The site on gluconokinase from Dekkera bruxellensis poses a problem of mixed chemistry. Aromatic and aliphatic side chains from its helices and strands lie among acids, bases and amides, so a binder has to cover nonpolar surface without stripping water from polar groups that it cannot partner.

Target sequence: MTPSDHLIFIGGPSGTGKTTIATLLAQRLNGHYIEGDEYHPKANIDKMANGIPLTDEDRWPWLKKAQSDMKFETDERYIIVSCSLLKKKYRDFIREQNRESPISVKMFMLYDDFDQIYMRMTNRKGHYMKAGMLKSQFADLELPKDDEASVGVFKVYCKNKDPSKIEAEIVHAL

Starting design, a helical minibinder of 63 residues: SNERRIIAQIIFVRALEYASDLEGEKKVDRMMEIMSEAGLNASKEDVKKLMKINEEIYERANQ

Computed backbone of the complex, before any changes:
Amino acid sequence: MTPSDHLIFIGGPSGTGKTTIATLLAQRLNGHYIEGDEYHPKANIDKMANGIPLTDEDRWPWLKKAQSDMKFETDERYIIVSCSLLKKKYRDFIREQNRESPISVKMFMLYDDFDQIYMRMTNRKGHYMKAGMLKSQFADLELPKDDEASVGVFKVYCKNKDPSKIEAEIVHAL
Amino acid sequence: SNERRIIAQIIFVRALEYASDLEGEKKVDRMMEIMSEAGLNASKEDVKKLMKINEEIYERANQ
């Protein structure tokens, strides 16, 4: 029996390429992409501090785009979400909330070595501002084990892999 | 719609993550703030109900 909808999460710490992988996967599957990590209240706060009033589009930018794309979508109804989901309890909550729906839920937790991500982030800008956040994310990170793998929650090691290779591994496990 | 339901689930989980360093009423207030900024107008009672459901799921999964 094939579910009517497919919900795929691309998770993991910052710097693992969640958005890149999720975008590639959505393009391949002709699916709908939702950016779960990029919501940022500070952007709305900065807009108000500069005297620019918030609009409904400021509050729901990705919801409006998602709804528009959904109206043109395939019968398969693939929904791909980038969202960190660092702890098992967050993954369990989402899986439980969808248990009674005809929705296939799978989660792919991207991970890499701390040093690899740290090097990538420090080669950009403001490496000291990001190091503390990366440490906190790694302290929070609970990689899925075999018990979660048995219910469609997998880990994906990213070290020395191009985004296309990572995407191919995810596609193979779908 | 499934999309709106899924988005609400994501916003709740994001609020839990962002408020993870808080406890008690401070955590509830912070979650309400985050969820309201994301466009979900949830009462304090609703937020507490969702937090209780989340804890019950966690307890079952870790028995």

Every structure and outcome here is computed, and no affinity is measured. Each mutant is built on the baseline, the best design so far, and compared with it.

## Mutant 1: positions 22 and 42

The binder takes glutamate in place of Leu22 and isoleucine in place of Ala42, both loop residues without lasting target contact. Predicted binding is essentially unchanged, and the baseline stays. Neither new side chain engages the target, which probably explains the indifference.

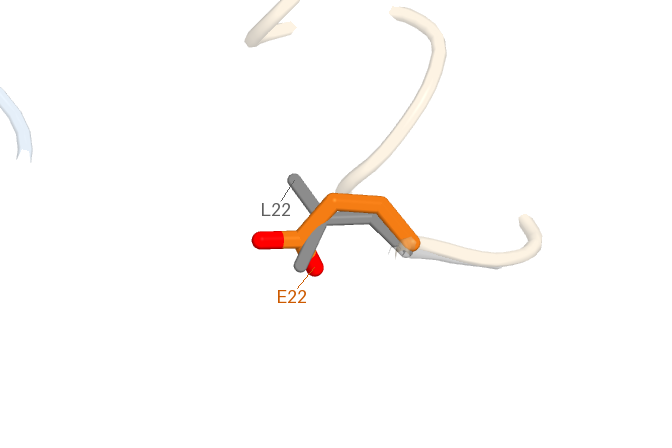
Glutamate in place of binder Leu22, with the old side chain gray and the new one orange; target residues, blue in close-ups, are too distant to appear. In every panel, a dashed line is a polar contact in that particular model; the text counts only contacts that most of the models share.

## Mutant 2: position 9

Leucine goes in place of Gln9, a first-helix residue that lies against target Gln97 and hydrogen-bonds to Asn98. The prediction is level with the baseline, so glutamine remains. In a shifted pose, leucine meets target Leu63, Phe93, Ile94 and Gln97. The added nonpolar contact may only repay the lost hydrogen bonding.

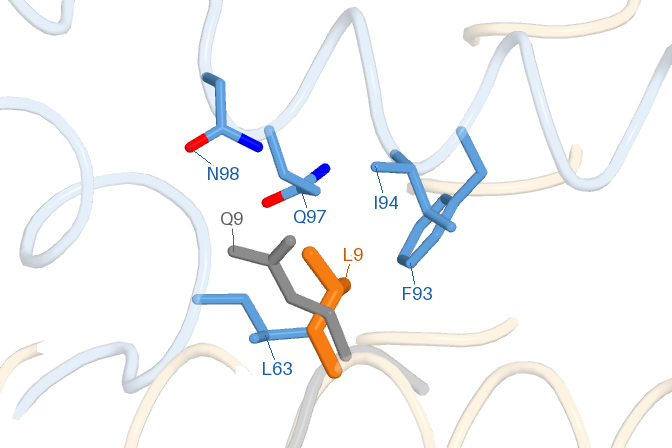
Leucine in place of binder Gln9, with target Leu63, Phe93, Ile94, Gln97 and Asn98.

## Mutant 3: position 3

This mutant has arginine in place of Glu3, which hydrogen-bonds from the first helix to target His32. There is no clear predicted gain or loss, and the substitution is set aside. Arginine rests on target His32, hydrogen-bonds to Thr74 and forms a salt bridge with Glu76. Such pairings may earn little once the cost of desolvating and ordering a long side chain is paid.

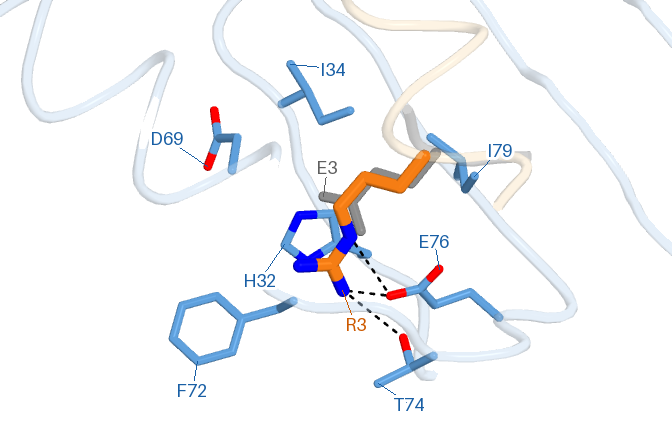
Arginine in place of binder Glu3, with target residues including His32, Thr74 and Glu76.

## Mutant 4: positions 7 and 53

The substitutions are arginine in place of Ile7 and glutamate in place of Ile53. The former isoleucine, in the first helix, contacts target Ile34; the latter, in the third, grazes target Gln97. Predicted binding is stronger, and both enter the baseline.

The pose shifts, with Arg7 still against target Ile34 and Glu53 lacking a steady partner. These contacts do not explain the gain, and neither substitution can be credited alone.

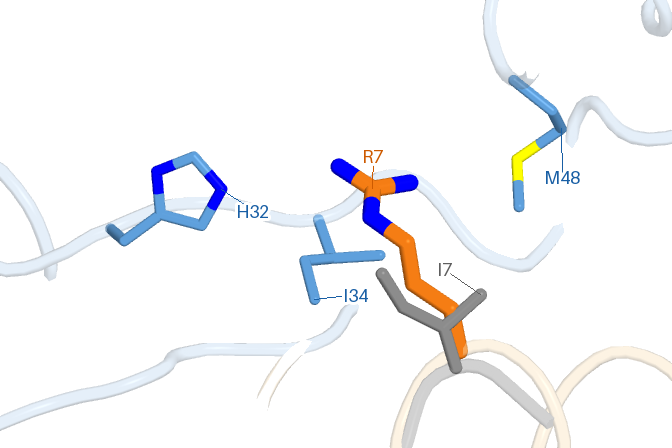
Arginine in place of binder Ile7, with target His32, Ile34 and Met48.

## Mutant 5: positions 6 and 20

Glycine goes in place of Ile6, which sits against target Leu7, and tyrosine in place of Ser20, a loop residue that brushes target Tyr90. The predicted loss is large, and both are discarded. The mutant cannot be placed reliably on the target, so its contacts are unknown. Glycine removes a nonpolar side chain and could loosen the first helix, though the bulky tyrosine may also contribute.

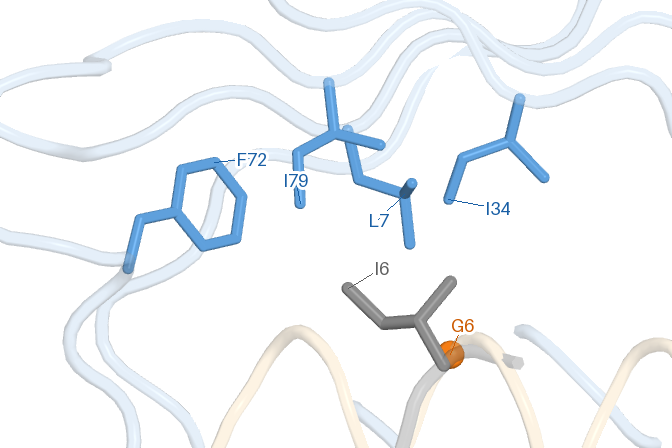
Glycine in place of binder Ile6, overlaid on the baseline pose beside target Leu7, Ile34, Phe72 and Ile79.

## Mutant 6: position 10

The first helix receives leucine in place of Ile10, which rests on the target's strand residues Phe9 and Val81. Predicted binding is weaker, so isoleucine stays. Leucine keeps target Val81 and reaches Cys83 but leaves Phe9. Because the side chains are isomers, the likely cause is shape: branching next to the backbone seems to fit better here.

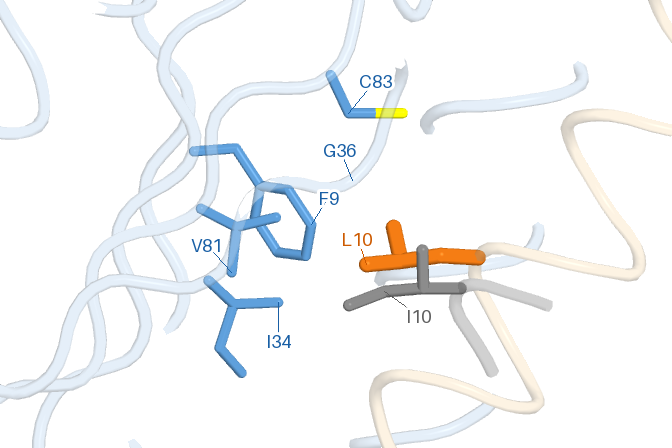
Leucine in place of binder Ile10, with target Phe9, Ile34, Gly36, Val81 and Cys83.

## Mutant 7: positions 2 and 4

Near the binder's N terminus, leucine stands in place of Asn2, which just reaches target Ile103, and methionine in place of Arg4, which has no regular partner. Predicted binding holds about even, and neither is kept.

The pose shifts, with Leu2 among target Asp5, Met70, Phe72, Ile79 and Ile103, and Met4 skimming target Pro53. Binder Arg5 loses its hydrogen bond to target Asn98, which may offset the extra packing.

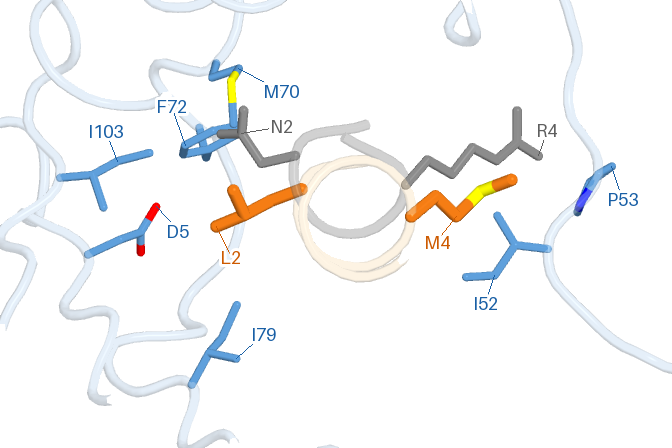
Leucine in place of binder Asn2 and methionine in place of Arg4, with target residues including Asp5, Pro53, Met70, Phe72, Ile79 and Ile103.

## Mutant 8: position 57

Glutamine is tried in place of Ile57, which lies along target Asp92, Phe93 and Glu96 from the third helix. The predicted effect is neutral, leaving the baseline as it is. Glutamine keeps target Glu96 and hydrogen-bonds to the Asp92 backbone, perhaps compensating for the lost contact with Phe93.

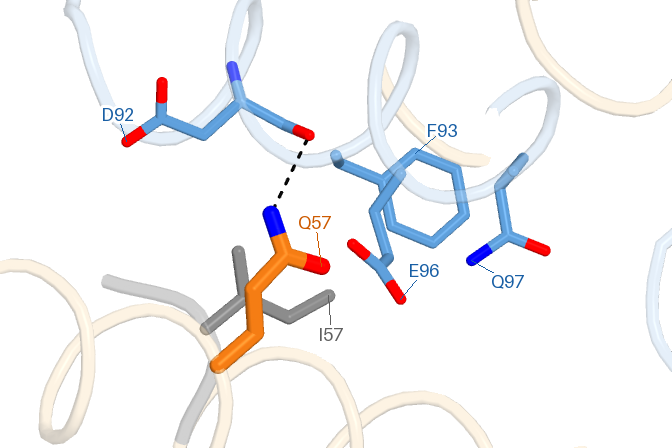
Glutamine in place of binder Ile57, with target Asp92, Phe93, Glu96 and Gln97.

## Mutant 9: position 14

Here proline sits in place of Arg14, which forms a salt bridge with target Asp37 and hydrogen-bonds to the backbone of Gly36 and Asp37. Predicted binding is about the same, and arginine is retained.

Proline touches target Tyr90 in a shifted pose, while binder Ile6, Ile10 and Val13 pick up target Ile79, Cys83 and Lys89, respectively. That repacking may balance the lost polar bonds. Proline usually disrupts helices, so this tolerance deserves caution.

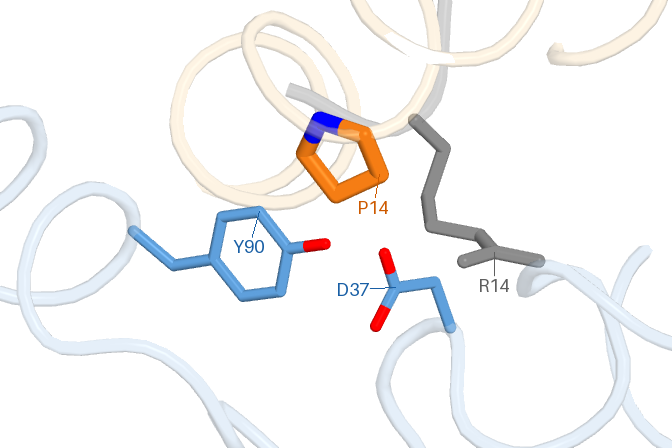
Proline in place of binder Arg14, with target Asp37 and Tyr90.

## Mutant 10: positions 11 and 13

The first helix takes threonine in place of Ile11, which has no persistent contact, and leucine in place of Val13, which nestles against target Tyr90, Phe93 and Ile94. The result is a predicted loss, and the pair is dropped.

Leu13 meets the same target residues, Thr11 remains unengaged, and the pose moves. The larger leucine may push the helix out of position, but an effect of threonine, a poor helix former, cannot be excluded.

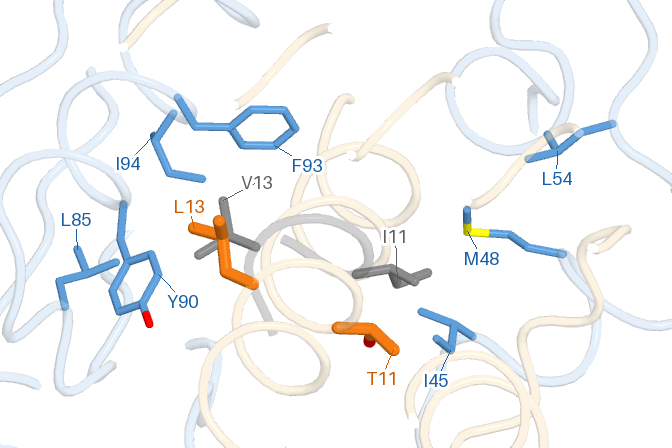
Leucine in place of binder Val13 and threonine in place of Ile11, with target residues including Ile45, Met48, Tyr90, Phe93 and Ile94.

## Mutant 11: positions 3 and 61

Tyrosine goes in place of Glu3 and phenylalanine in place of Ala61. The glutamate hydrogen-bonds to target His32 but lies near the like charge of Glu76; the alanine, late in the third helix, scarcely reaches target Lys88 and Asp92. The pair brings a predicted gain and is carried forward.

In a shifted pose, Tyr3 lies on target Ile34 and Phe72, Phe61 lies on target Asp92 and Glu96, and binder Arg60 forms a salt bridge with that glutamate. Either ring may help by covering more surface. Relief of repulsion alone seems insufficient, since arginine at position 3 brings no predicted gain in mutant 3.

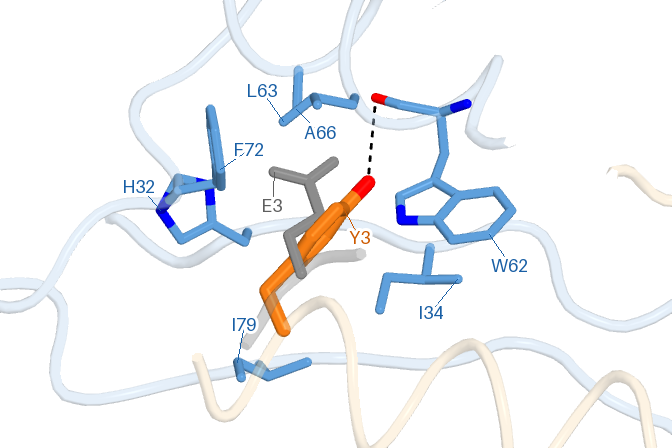
Tyrosine in place of binder Glu3, with target residues including His32, Ile34 and Phe72.

## Mutant 12: position 17

This mutant carries phenylalanine in place of Glu17, a first-helix residue leaning on target Tyr90. Binding is predicted to be weaker, so glutamate stays. The ring contacts target Leu86, Tyr90 and Asp140, but the pose shifts, separating binder Tyr3 from target Phe72 and binder Glu37 from target Tyr39. Accommodating it may cost more elsewhere than it earns locally.

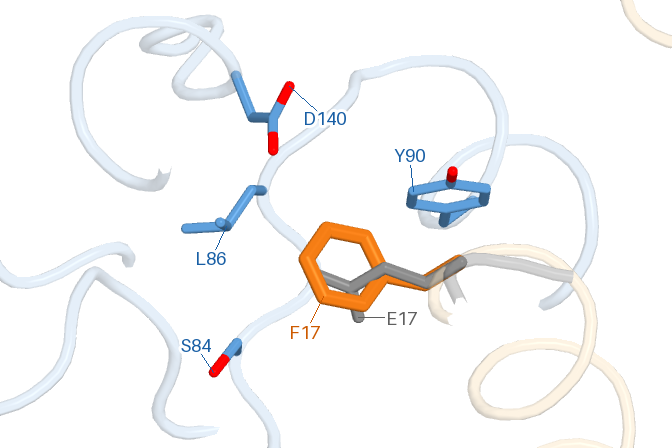
Phenylalanine in place of binder Glu17, with target Ser84, Leu86, Tyr90 and Asp140.

## Mutant 13: position 54

The third helix receives phenylalanine in place of Asn54, which touches target Phe93. Predicted binding is stronger, and this becomes the baseline.

Phe54 spans target Lys89, Tyr90 and Phe93, and farther away binder Tyr3 gains a hydrogen bond to the backbone of target Asp69. The gain belongs to this single substitution. A nonpolar ring probably suits the aromatic pair and the lysine's hydrocarbon stem better than a small amide does.

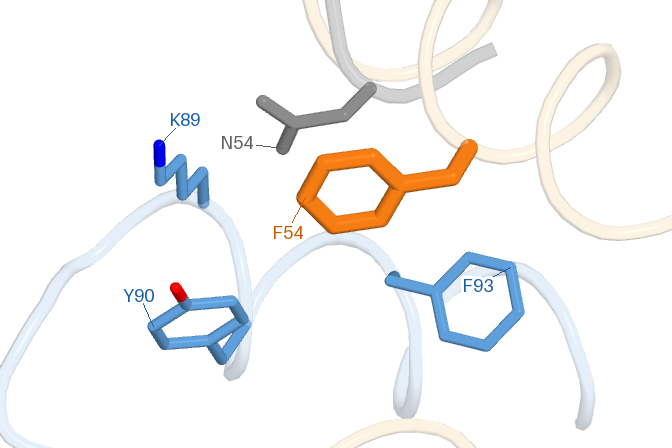
Phenylalanine in place of binder Asn54, with target Lys89, Tyr90 and Phe93.

## Mutant 14: position 57

Threonine is put in place of Ile57, still lying against target Asp92, Phe93 and Glu96. The prediction hardly moves, and isoleucine remains. Threonine, also branched next to the backbone, keeps the same neighbors. Together with the glutamine result, this suggests that the position tolerates polarity.

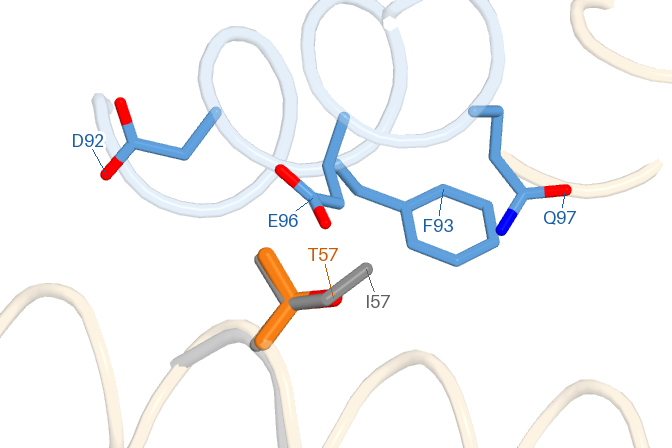
Threonine in place of binder Ile57, with target Asp92, Phe93, Glu96 and Gln97.

## Mutant 15: position 16

The substitution is alanine in place of Leu16, which contacts target Tyr90 from the first helix. Predicted binding is comparable, and the baseline stands. Alanine only grazes the ring, so the leucine contact appears dispensable, possibly because binder Val13 and Phe54 also cover it.

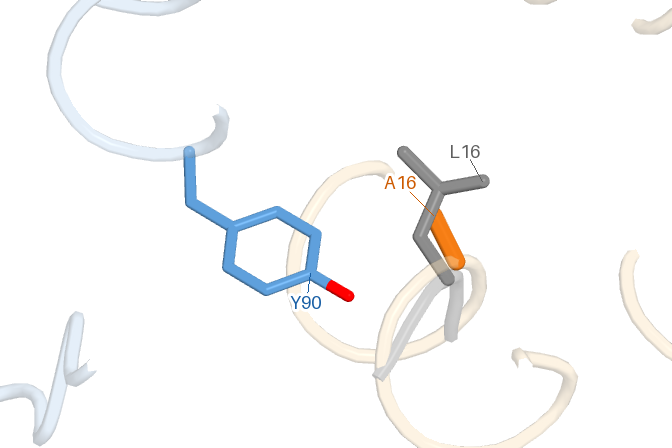
Alanine in place of binder Leu16, with target Tyr90.

## Mutant 16: positions 15 and 54

Valine goes in place of Ala15, a first-helix residue in faint contact with target His40, and isoleucine in place of Phe54, which covers target Lys89, Tyr90 and Phe93. A large predicted loss follows, and neither is adopted.

Ile54 loses target Tyr90, Val15 meets target Ile45, and the pose shifts, pulling binder Asn2 from target Asp5 and binder Tyr3 from target Asp69. Removal of the ring is a plausible cause given mutant 13, but added bulk at position 15 may share the blame.

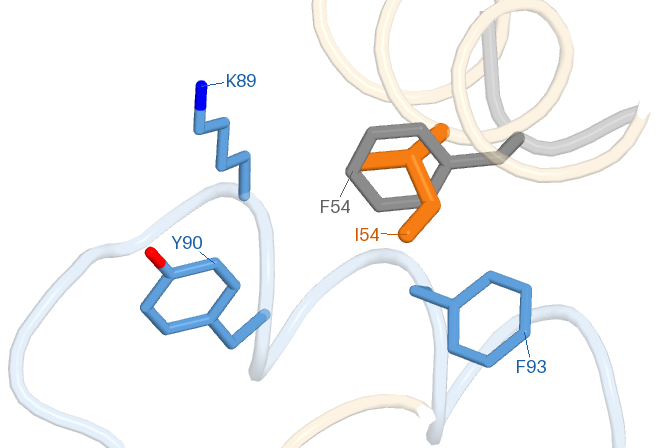
Isoleucine in place of binder Phe54, with target Lys89, Tyr90 and Phe93.

## The resulting design

The best design is mutant 13, with predicted binding far stronger than at the start. It carries the new residues Tyr3, Arg7, Glu53, Phe54 and Phe61.

Final sequence: SNYRRIRAQIIFVRALEYASDLEGEKKVDRMMEIMSEAGLNASKEDVKKLMKEFEEIYERFNQ

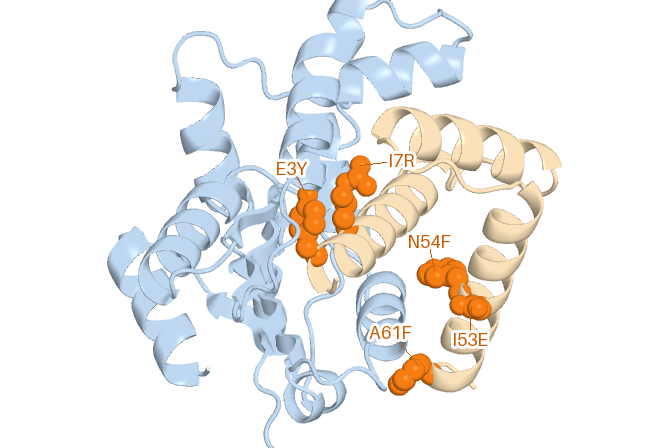
The final complex, with the target pale blue, the binder pale orange and the side chains that differ from the start as orange spheres.

## What the target wants

The predictions favor a nonpolar ridge on the binder's first helix: Ile6 against target Leu7, Ile10 against target Phe9 and Val81, and Val13 against target Tyr90, Phe93 and Ile94. Side chains branched next to the backbone seem to suit it, although only position 10 is tested alone. On the third helix, the clearest preference is an aromatic ring at position 54, facing target Lys89, Tyr90 and Phe93. Binder Tyr3 with Phe61, and Arg7 with Glu53, are favored as pairs.

Binder positions 2, 4, 9, 14, 16 and 57 accept the substitutions tried without predicted benefit, even where contacts are added. The predictions disfavor leucine at position 10 and phenylalanine at 17. On the less certain evidence of paired substitutions, they also argue against glycine at 6, extra bulk at 13, 15 or 20, threonine at 11, and giving up the ring at 54.